A protein surface that mixes greasy side chains with exposed backbone poses two chemical problems at once. A binder has to cover the hydrophobic atoms, and it has to offer hydrogen bonds to the polar groups it cuts off from water. The site here is such a surface, on a MoaD/ThiS family protein from a Sphingobacteriaceae bacterium.

The target sequence: MEDIRIDLYGVLAEIAGKQQLIYSNIKDIHSLKKKVNTNFPEMDAYNYIIAINNMIVHENVQIPLGSSIALMPPFSGG

The starting design, a 79-residue minibinder: MEIYRAFFIVIDLETGEQEYIAPSKDNPFSYGPVPEENMQEFSSREEAQKFMEELKEKILKENPEYDLRLNIFIELIKQ

Structure prediction before any mutation:
Amino acid sequence: MEDIRIDLYGVLAEIAGKQQLIYSNIKDIHSLKKKVNTNFPEMDAYNYIIAINNMIVHENVQIPLGSSIALMPPFSGG
Amino acid sequence: MEIYRAFFIVIDLETGEQEYIAPSKDNPFSYGPVPEENMQEFSSREEAQKFMEELKEKILKENPEYDLRLNIFIELIKQ
Repeated sequence: MEDIRIDLYGVLAEIAGKQQLIYSNIKDIHSLKKKVNTNFPEMDAYNYIIAINNMIVHENVQIPLGSSIALMPPFSGG
Repeated sequence: MEIYRAFFIVIDLETGEQEYIAPSKDNPFSYGPVPEENMQEFSSREEAQKFMEELKEKILKENPEYDLRLNIFIELIKQ
């Protein structure tokens, strides 16, 4: 069992009121997005970018154990 | 054929603000805010990572007054 730590960048950190989210039982990008957008609906409007271990992903992929996750606004939102 | 782009997220320690900066196609020895279409391109993730690590070292050496962390991100662009 492993918690997933998610680093938040830019306006995403402001919306959440913190720099990092910690969720359990997140296995793929779809589940991650669902959880984040449910807890913070305002984030969905930004079409944020997701990176696994500094590699940006655009598809639903599995999140390997021990991965670092980052959410960031798109370039034009910076 | 695969094409990669890379950029830094730079955090201003005084304000907490974040900035996206990337190497430019037009001048590979320069960096800064650039449009996506003008970002330096790479043929592999490994090439991009190595380039960005070297660029990070140069930036910090040339700008010792900055107390910022440079965070490297890489994106695969499909053609």

Every structure here is predicted, and every verdict on binding is computed from those structures rather than measured. The binder lays its third strand along the target's Asn54, Met55 and Ile56, while its other strands, a loop and a helix add surrounding contacts. Each mutant is made by swapping binder residues in the template, meaning the best design so far.

The first mutant changes phenylalanine 7 to tyrosine in the first strand, where the ring rests against the target's Ile56, Met72 and Phe75. Introduced into the binder, the swap compromises predicted affinity. Tyr7 loses touch with target Met72, perhaps because its hydroxyl is awkward in these greasy surroundings.

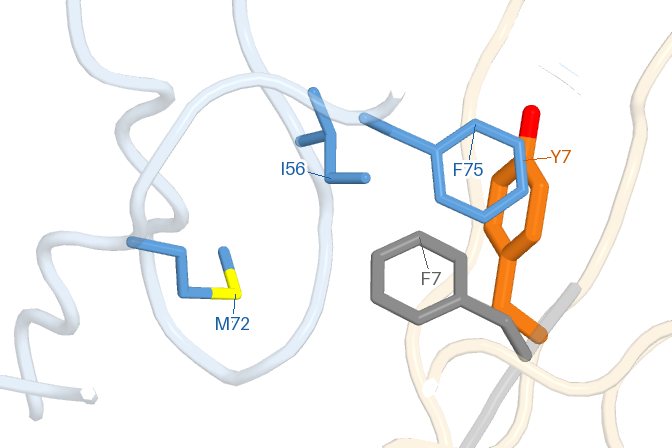
Phenylalanine 7 to tyrosine, with the old side chain in gray, the new one in orange and target Ile56, Met72 and Phe75 in blue. Only one of the repeated predictions is pictured each time, with dashes for its possible hydrogen bonds; the discussion ignores those that don't recur across predictions.

Next comes phenylalanine 73 to valine. This third-strand ring nestles among the target's Tyr9, Ala51, Asn54, Ala70 and Met72. Against the template, the mutant is predicted to lose heavily on binding. No reliable bound arrangement emerges, and valine is probably too short to fill the ring's space.

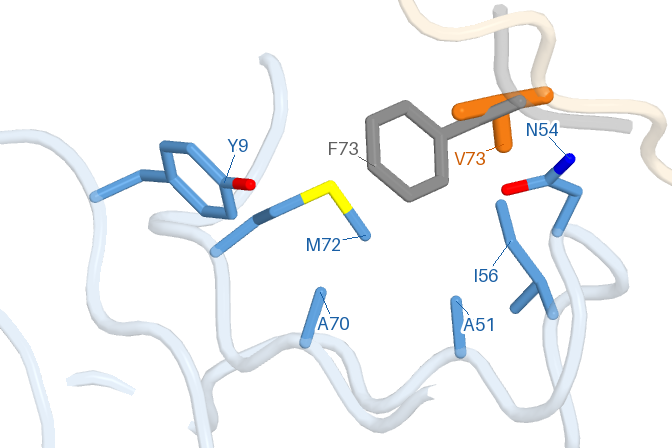
Phenylalanine 73 to valine, among target Tyr9, Ala51, Asn54, Ile56, Ala70 and Met72.

Farther along that strand, leucine 76 to isoleucine alters a residue that only grazes target Met55 and His58. In the model, this renders the binder less sticky. Ile76 does settle against target Met55, so the contacts do not explain the loss.

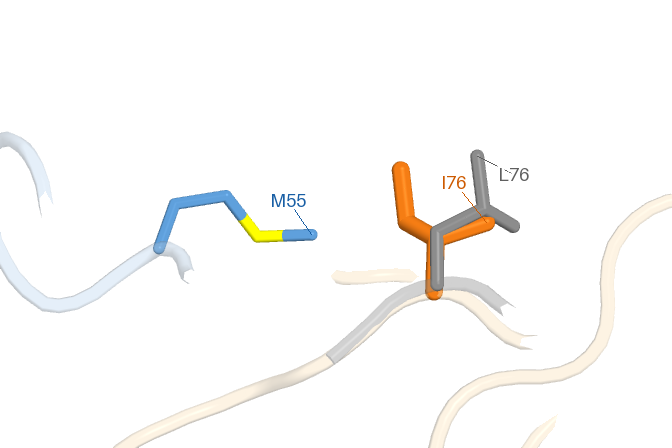
Leucine 76 to isoleucine, beside target Met55.

Alanine 22 to glycine removes a methyl group from a loop residue with no lasting target contact. The swap leaves the predicted hold looser than the template's. Gly22 also stays clear, but binder Arg45 and Ile72 lose their hydrogen bonds to target Asn54. Added loop flexibility may be felt at a distance.

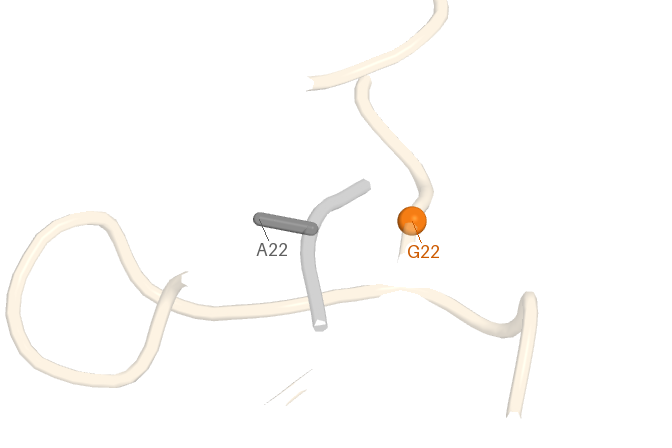
Alanine 22 to glycine, with no target residue near enough to draw.

Phenylalanine 73 to leucine puts a branched side chain where the ring spans the target patch from Tyr9 to Met72. In the modelled complex, this mutant binds less favorably than the template. Leu73 reaches only target Ile56 and Met72, suggesting that greasiness cannot replace the breadth of a ring.

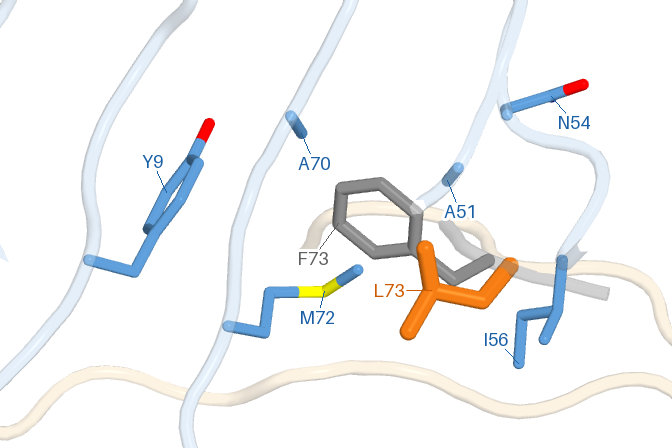
Phenylalanine 73 to leucine, with target residues including Tyr9, Ile56 and Met72.

Isoleucine 72 to glutamate adds charge at a third-strand residue whose backbone hydrogen-bonds to target Asn54. With this swap included, the binder is expected to underperform the template badly. Glu72 merely brushes that asparagine, and the binder's helix residues Arg45 and Gln49 lose their hydrogen bonds to the target. The hydrophobic side chain may help position strand and helix.

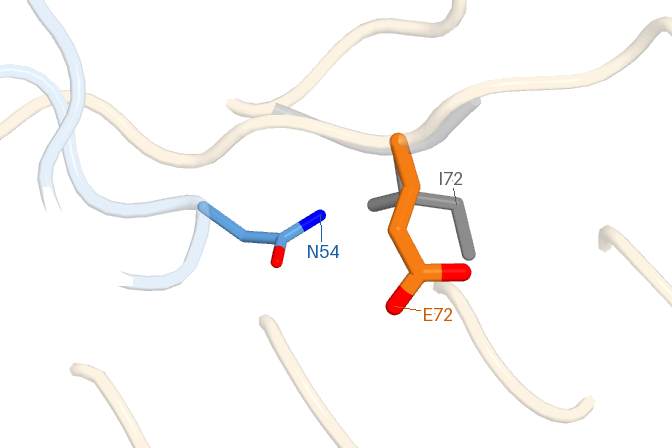
Isoleucine 72 to glutamate, near target Asn54.

A double mutant combines isoleucine 74 to tyrosine with leucine 76 to isoleucine. Binder Ile74 pairs its backbone with target Asn54 and Ile56 and leans on Met55, which binder Leu76 skims. Together the swaps lower predicted affinity. The pairing survives, both new residues touch target Met55, and Tyr74 also presses on target Asn54, which loses its bonds to binder Arg45 and Gln49. Crowding is plausible, but Ile76 is already unfavorable alone.

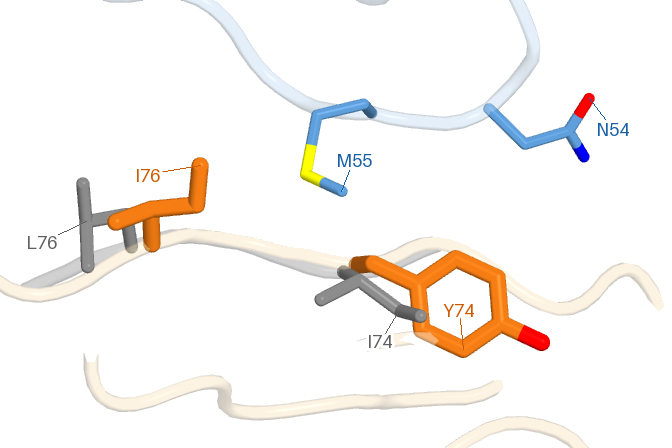
Isoleucine 74 to tyrosine and leucine 76 to isoleucine, by target Asn54 and Met55.

Tyrosine 4 to valine shrinks a first-strand residue that lies against target Met55. Against the template, it likely loses on computed binding. Val4 makes no lasting contact, presumably for lack of reach, and the backbone bond from binder Ile72 to target Asn54 disappears.

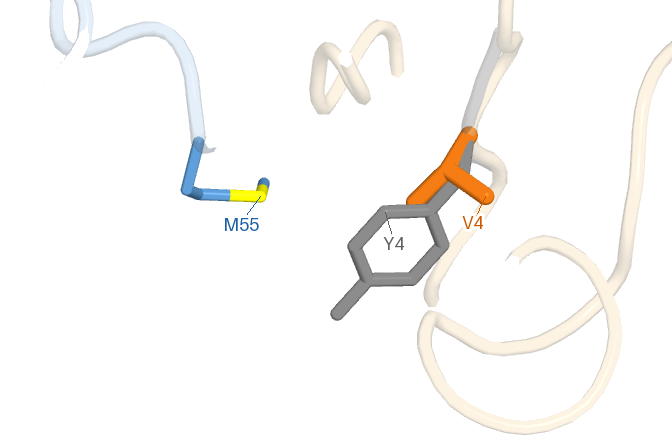
Tyrosine 4 to valine, beside target Met55.

Tyrosine 4 to tryptophan offers the same target methionine a larger ring. The binder comes out less sticky in the prediction. Trp4 keeps the contact and binder Asn71 gains a hydrogen bond to target Tyr9, but the helix loses its bonds to target Asn53 and Asn54. The extra bulk may nudge the helix away.

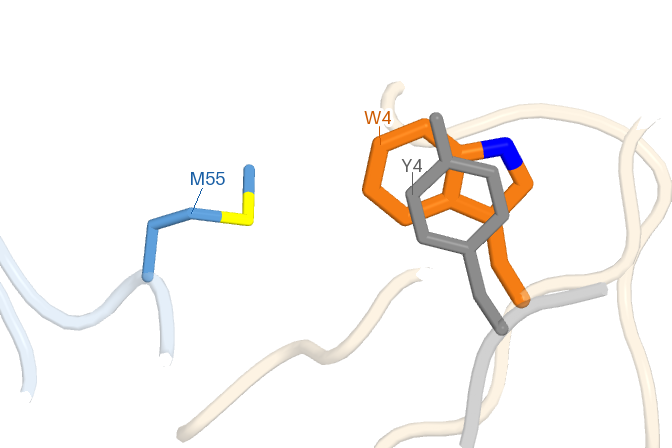
Tyrosine 4 to tryptophan, beside target Met55.

Tyrosine 4 to arginine arrives with isoleucine 72 to leucine, changing residues that meet target Met55 and Asn54, respectively. The pair leaves the predicted hold far looser. No trustworthy complex results, and the damage cannot be assigned to either swap.

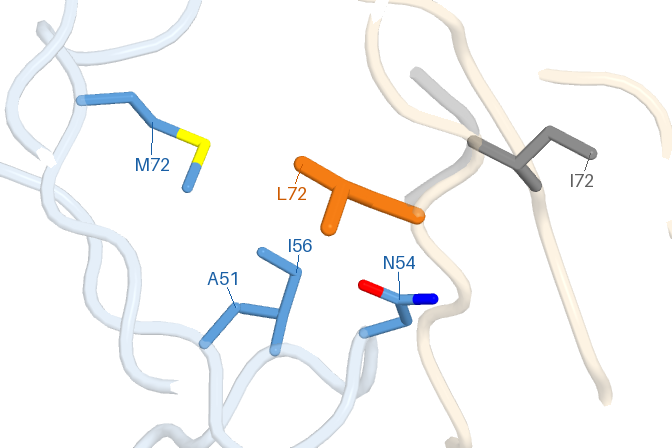
Isoleucine 72 to leucine, with target Ala51, Asn54, Ile56 and Met72.

Isoleucine 74 to tryptophan enlarges the side chain that rests on target Met55 where the backbones pair. In the computed complex, the mutant binds far less favorably than the template. It finds no convincing placement, possibly because the indole keeps the backbones apart.

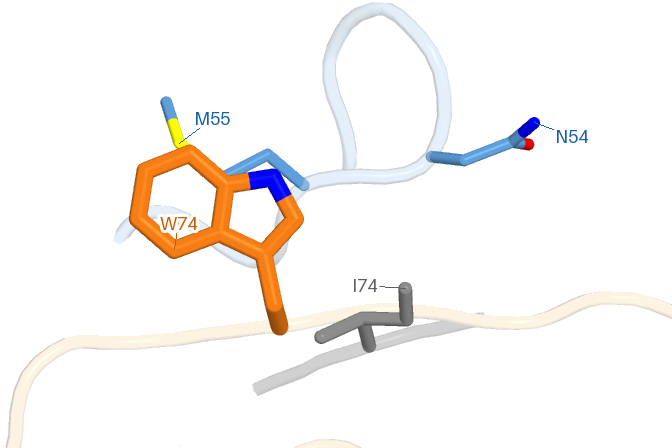
Isoleucine 74 to tryptophan, by target Asn54 and Met55.

Phenylalanine 73 to serine trades the ring covering target Ala51, Ala70 and their neighbors for a small hydroxyl-bearing group. Carrying this swap, the binder is expected to fall far short of the template. Its position on the target becomes uncertain, likely because serine supplies neither bulk nor hydrophobic surface.

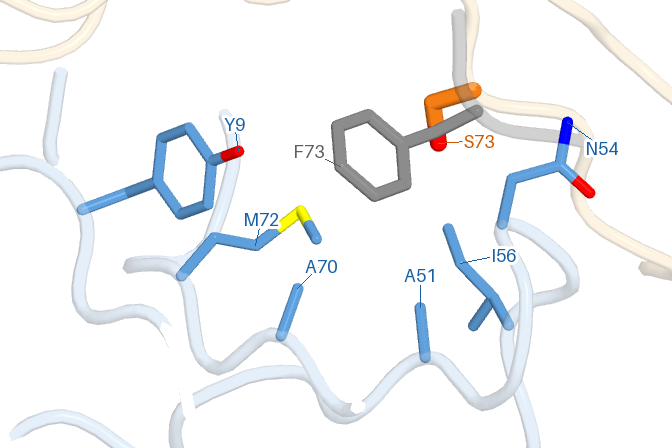
Phenylalanine 73 to serine, overlaid on the template's pose, with target residues including Ala51, Ala70 and Met72.

Another mutant joins phenylalanine 7 to methionine with isoleucine 72 to asparagine. The old ring touches target Ile56, Met72 and Phe75, and the isoleucine's backbone bonds to target Asn54. Introduced together, they give a weaker predicted affinity. Met7 retains only target Phe75, and Asn72 hardly meets target Asn54. Either loss could be responsible.

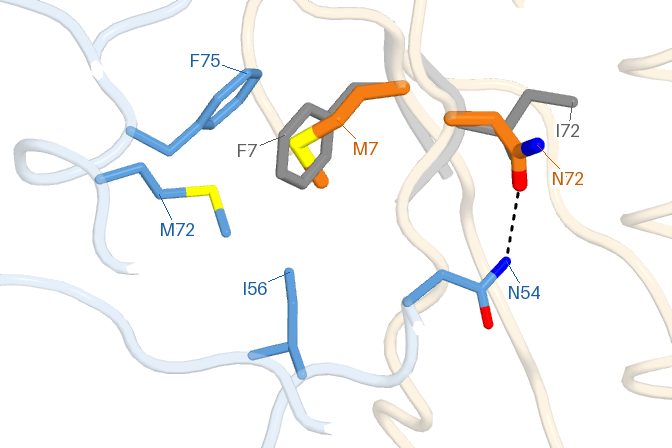
Phenylalanine 7 to methionine and isoleucine 72 to asparagine, with target Asn54, Ile56, Met72 and Phe75.

Glutamate 75 to threonine shortens a third-strand residue that lies along target Ile56 and hydrogen-bonds to His58. Against the template, the swap is predicted to lose by a wide margin. There is no dependable complex to inspect, but threonine probably cannot reach the histidine as a long carboxylate-tipped side chain can.

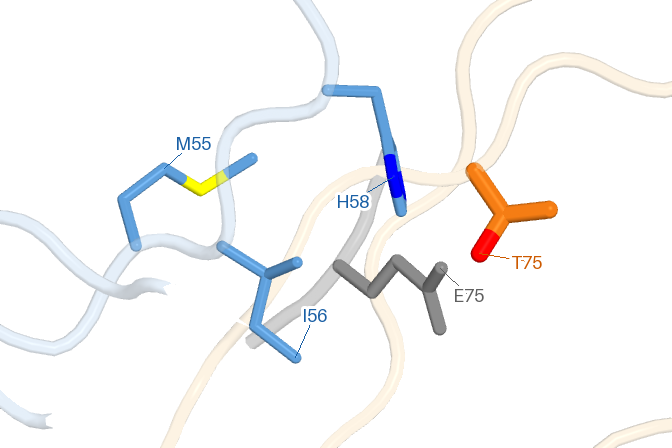
Glutamate 75 to threonine, overlaid on the template's pose, with target Met55, Ile56 and His58.

Glutamate 14 to aspartate is paired with isoleucine 74 to valine. The former sits in a loop without steady target contact, and the latter at the backbone pairing beside target Met55. In the model, the swaps render the binder stickier, and this mutant becomes the template. Val74 preserves the isoleucine's contacts, while Asp14 stays off the target. Target Tyr9 gains a hydrogen bond from binder Asn71 and loses its packing with binder Gln18. Valine, compact and well suited to strands, may let the binder seat better, though neither swap is tested alone.

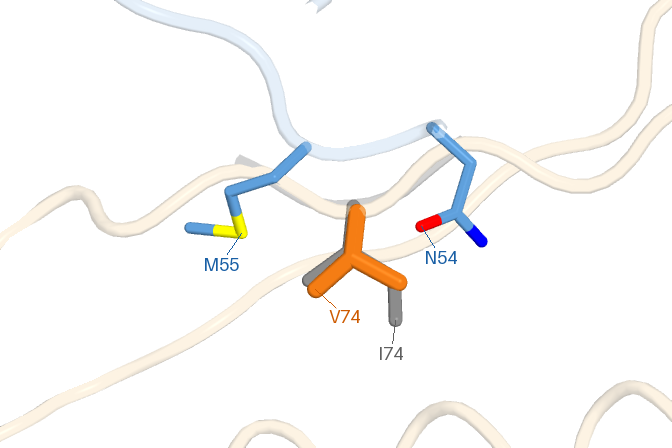
Isoleucine 74 to valine, by target Asn54 and Met55.

On this template, glutamate 36 to tyrosine changes a loop residue that leans on target Phe75. The swap leaves the computed hold much looser. Tyr36 still touches the same ring, so the contacts offer no explanation.

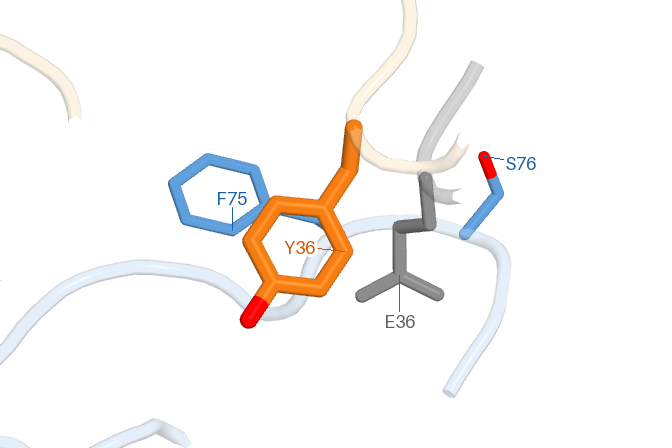
Glutamate 36 to tyrosine, near target Phe75 and Ser76.

Asparagine 71 to aspartate puts a charge on the third-strand residue now hydrogen-bonded to target Tyr9. In the predicted complex, this mutant binds more favorably than the template and replaces it. Asp71 keeps the bond and also packs against the tyrosine, while binder Phe73 extends its contacts to target Ile56. A carboxylate may accept the tyrosine's hydrogen bond more strongly than an amide does.

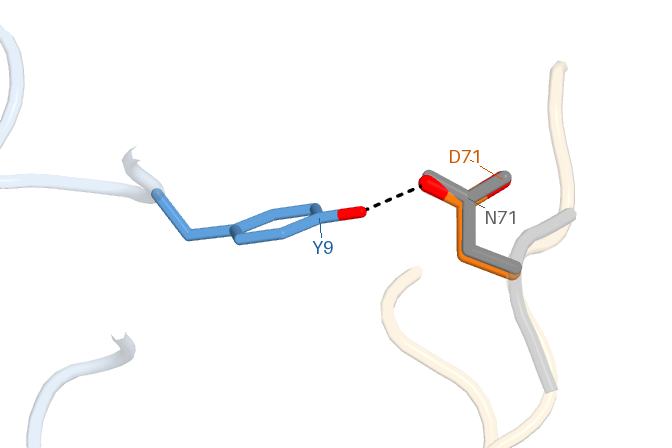
Asparagine 71 to aspartate, beside target Tyr9.

Phenylalanine 7 to isoleucine and phenylalanine 73 to asparagine together replace the rings that share target Ile56 and Met72. With both included, the binder is expected to trail the template by a long way. No credible docking remains. Losing Phe73 could be enough, judging by the earlier mutants, but the effects are not separated here.

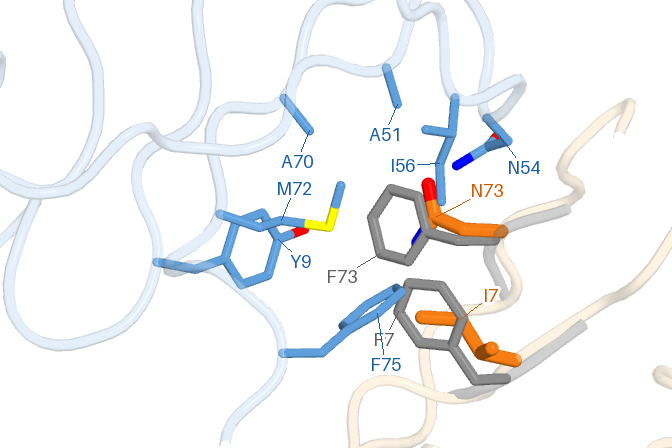
Phenylalanine 7 to isoleucine and phenylalanine 73 to asparagine, with target residues including Tyr9, Ile56, Met72 and Phe75.

Phenylalanine 73 to histidine places a smaller, polar ring in the patch formed by target Tyr9, Ala51, Asn54, Ile56, Ala70 and Met72. The swap sharply compromises predicted affinity. His73 touches only target Met72, and binder Ile72 loses its backbone bond to target Asn54, although binder Ile11 now meets target Tyr9. The patch seems to need a ring that is also hydrophobic.

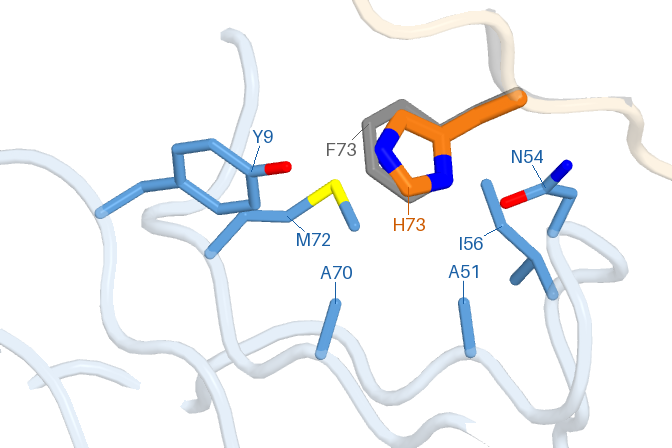
Phenylalanine 73 to histidine, among target Tyr9, Ala51, Asn54, Ile56, Ala70 and Met72.

The best design overall carries glutamate 14 to aspartate, asparagine 71 to aspartate and isoleucine 74 to valine. It is predicted to bind far better than the starting design, through a confidently modelled interface.

Its sequence: MEIYRAFFIVIDLDTGEQEYIAPSKDNPFSYGPVPEENMQEFSSREEAQKFMEELKEKILKENPEYDLRLDIFVELIKQ

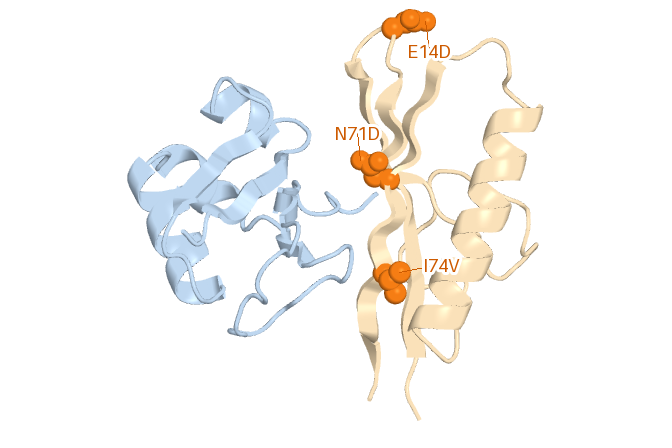
The whole final complex, with the target in pale blue, the binder in pale orange and side chains that differ from the start as orange spheres.

For this target, the predictions favor a binder strand that pairs with the backbone of target Asn54 and Ile56 and plants Phe73 on the neighboring hydrophobic patch. Along that strand they prefer aspartate at 71 for target Tyr9, isoleucine at 72, a long glutamate at 75 for target His58, and leucine at 76. Position 74 does best with a compact branched side chain, although valine's advantage appears only alongside binder Asp14.

Around the strand, the models favor binder Phe7 against target Met72 and Phe75, binder Tyr4 on target Met55, and intact hydrogen bonds from binder Arg45 and Gln49 to the target's Asn53 and Asn54 loop. In the binder, they argue against smaller or polar residues at 73, polar ones at 72, bulky rings at 74, tyrosine at 7 or 36, and glycine at 22.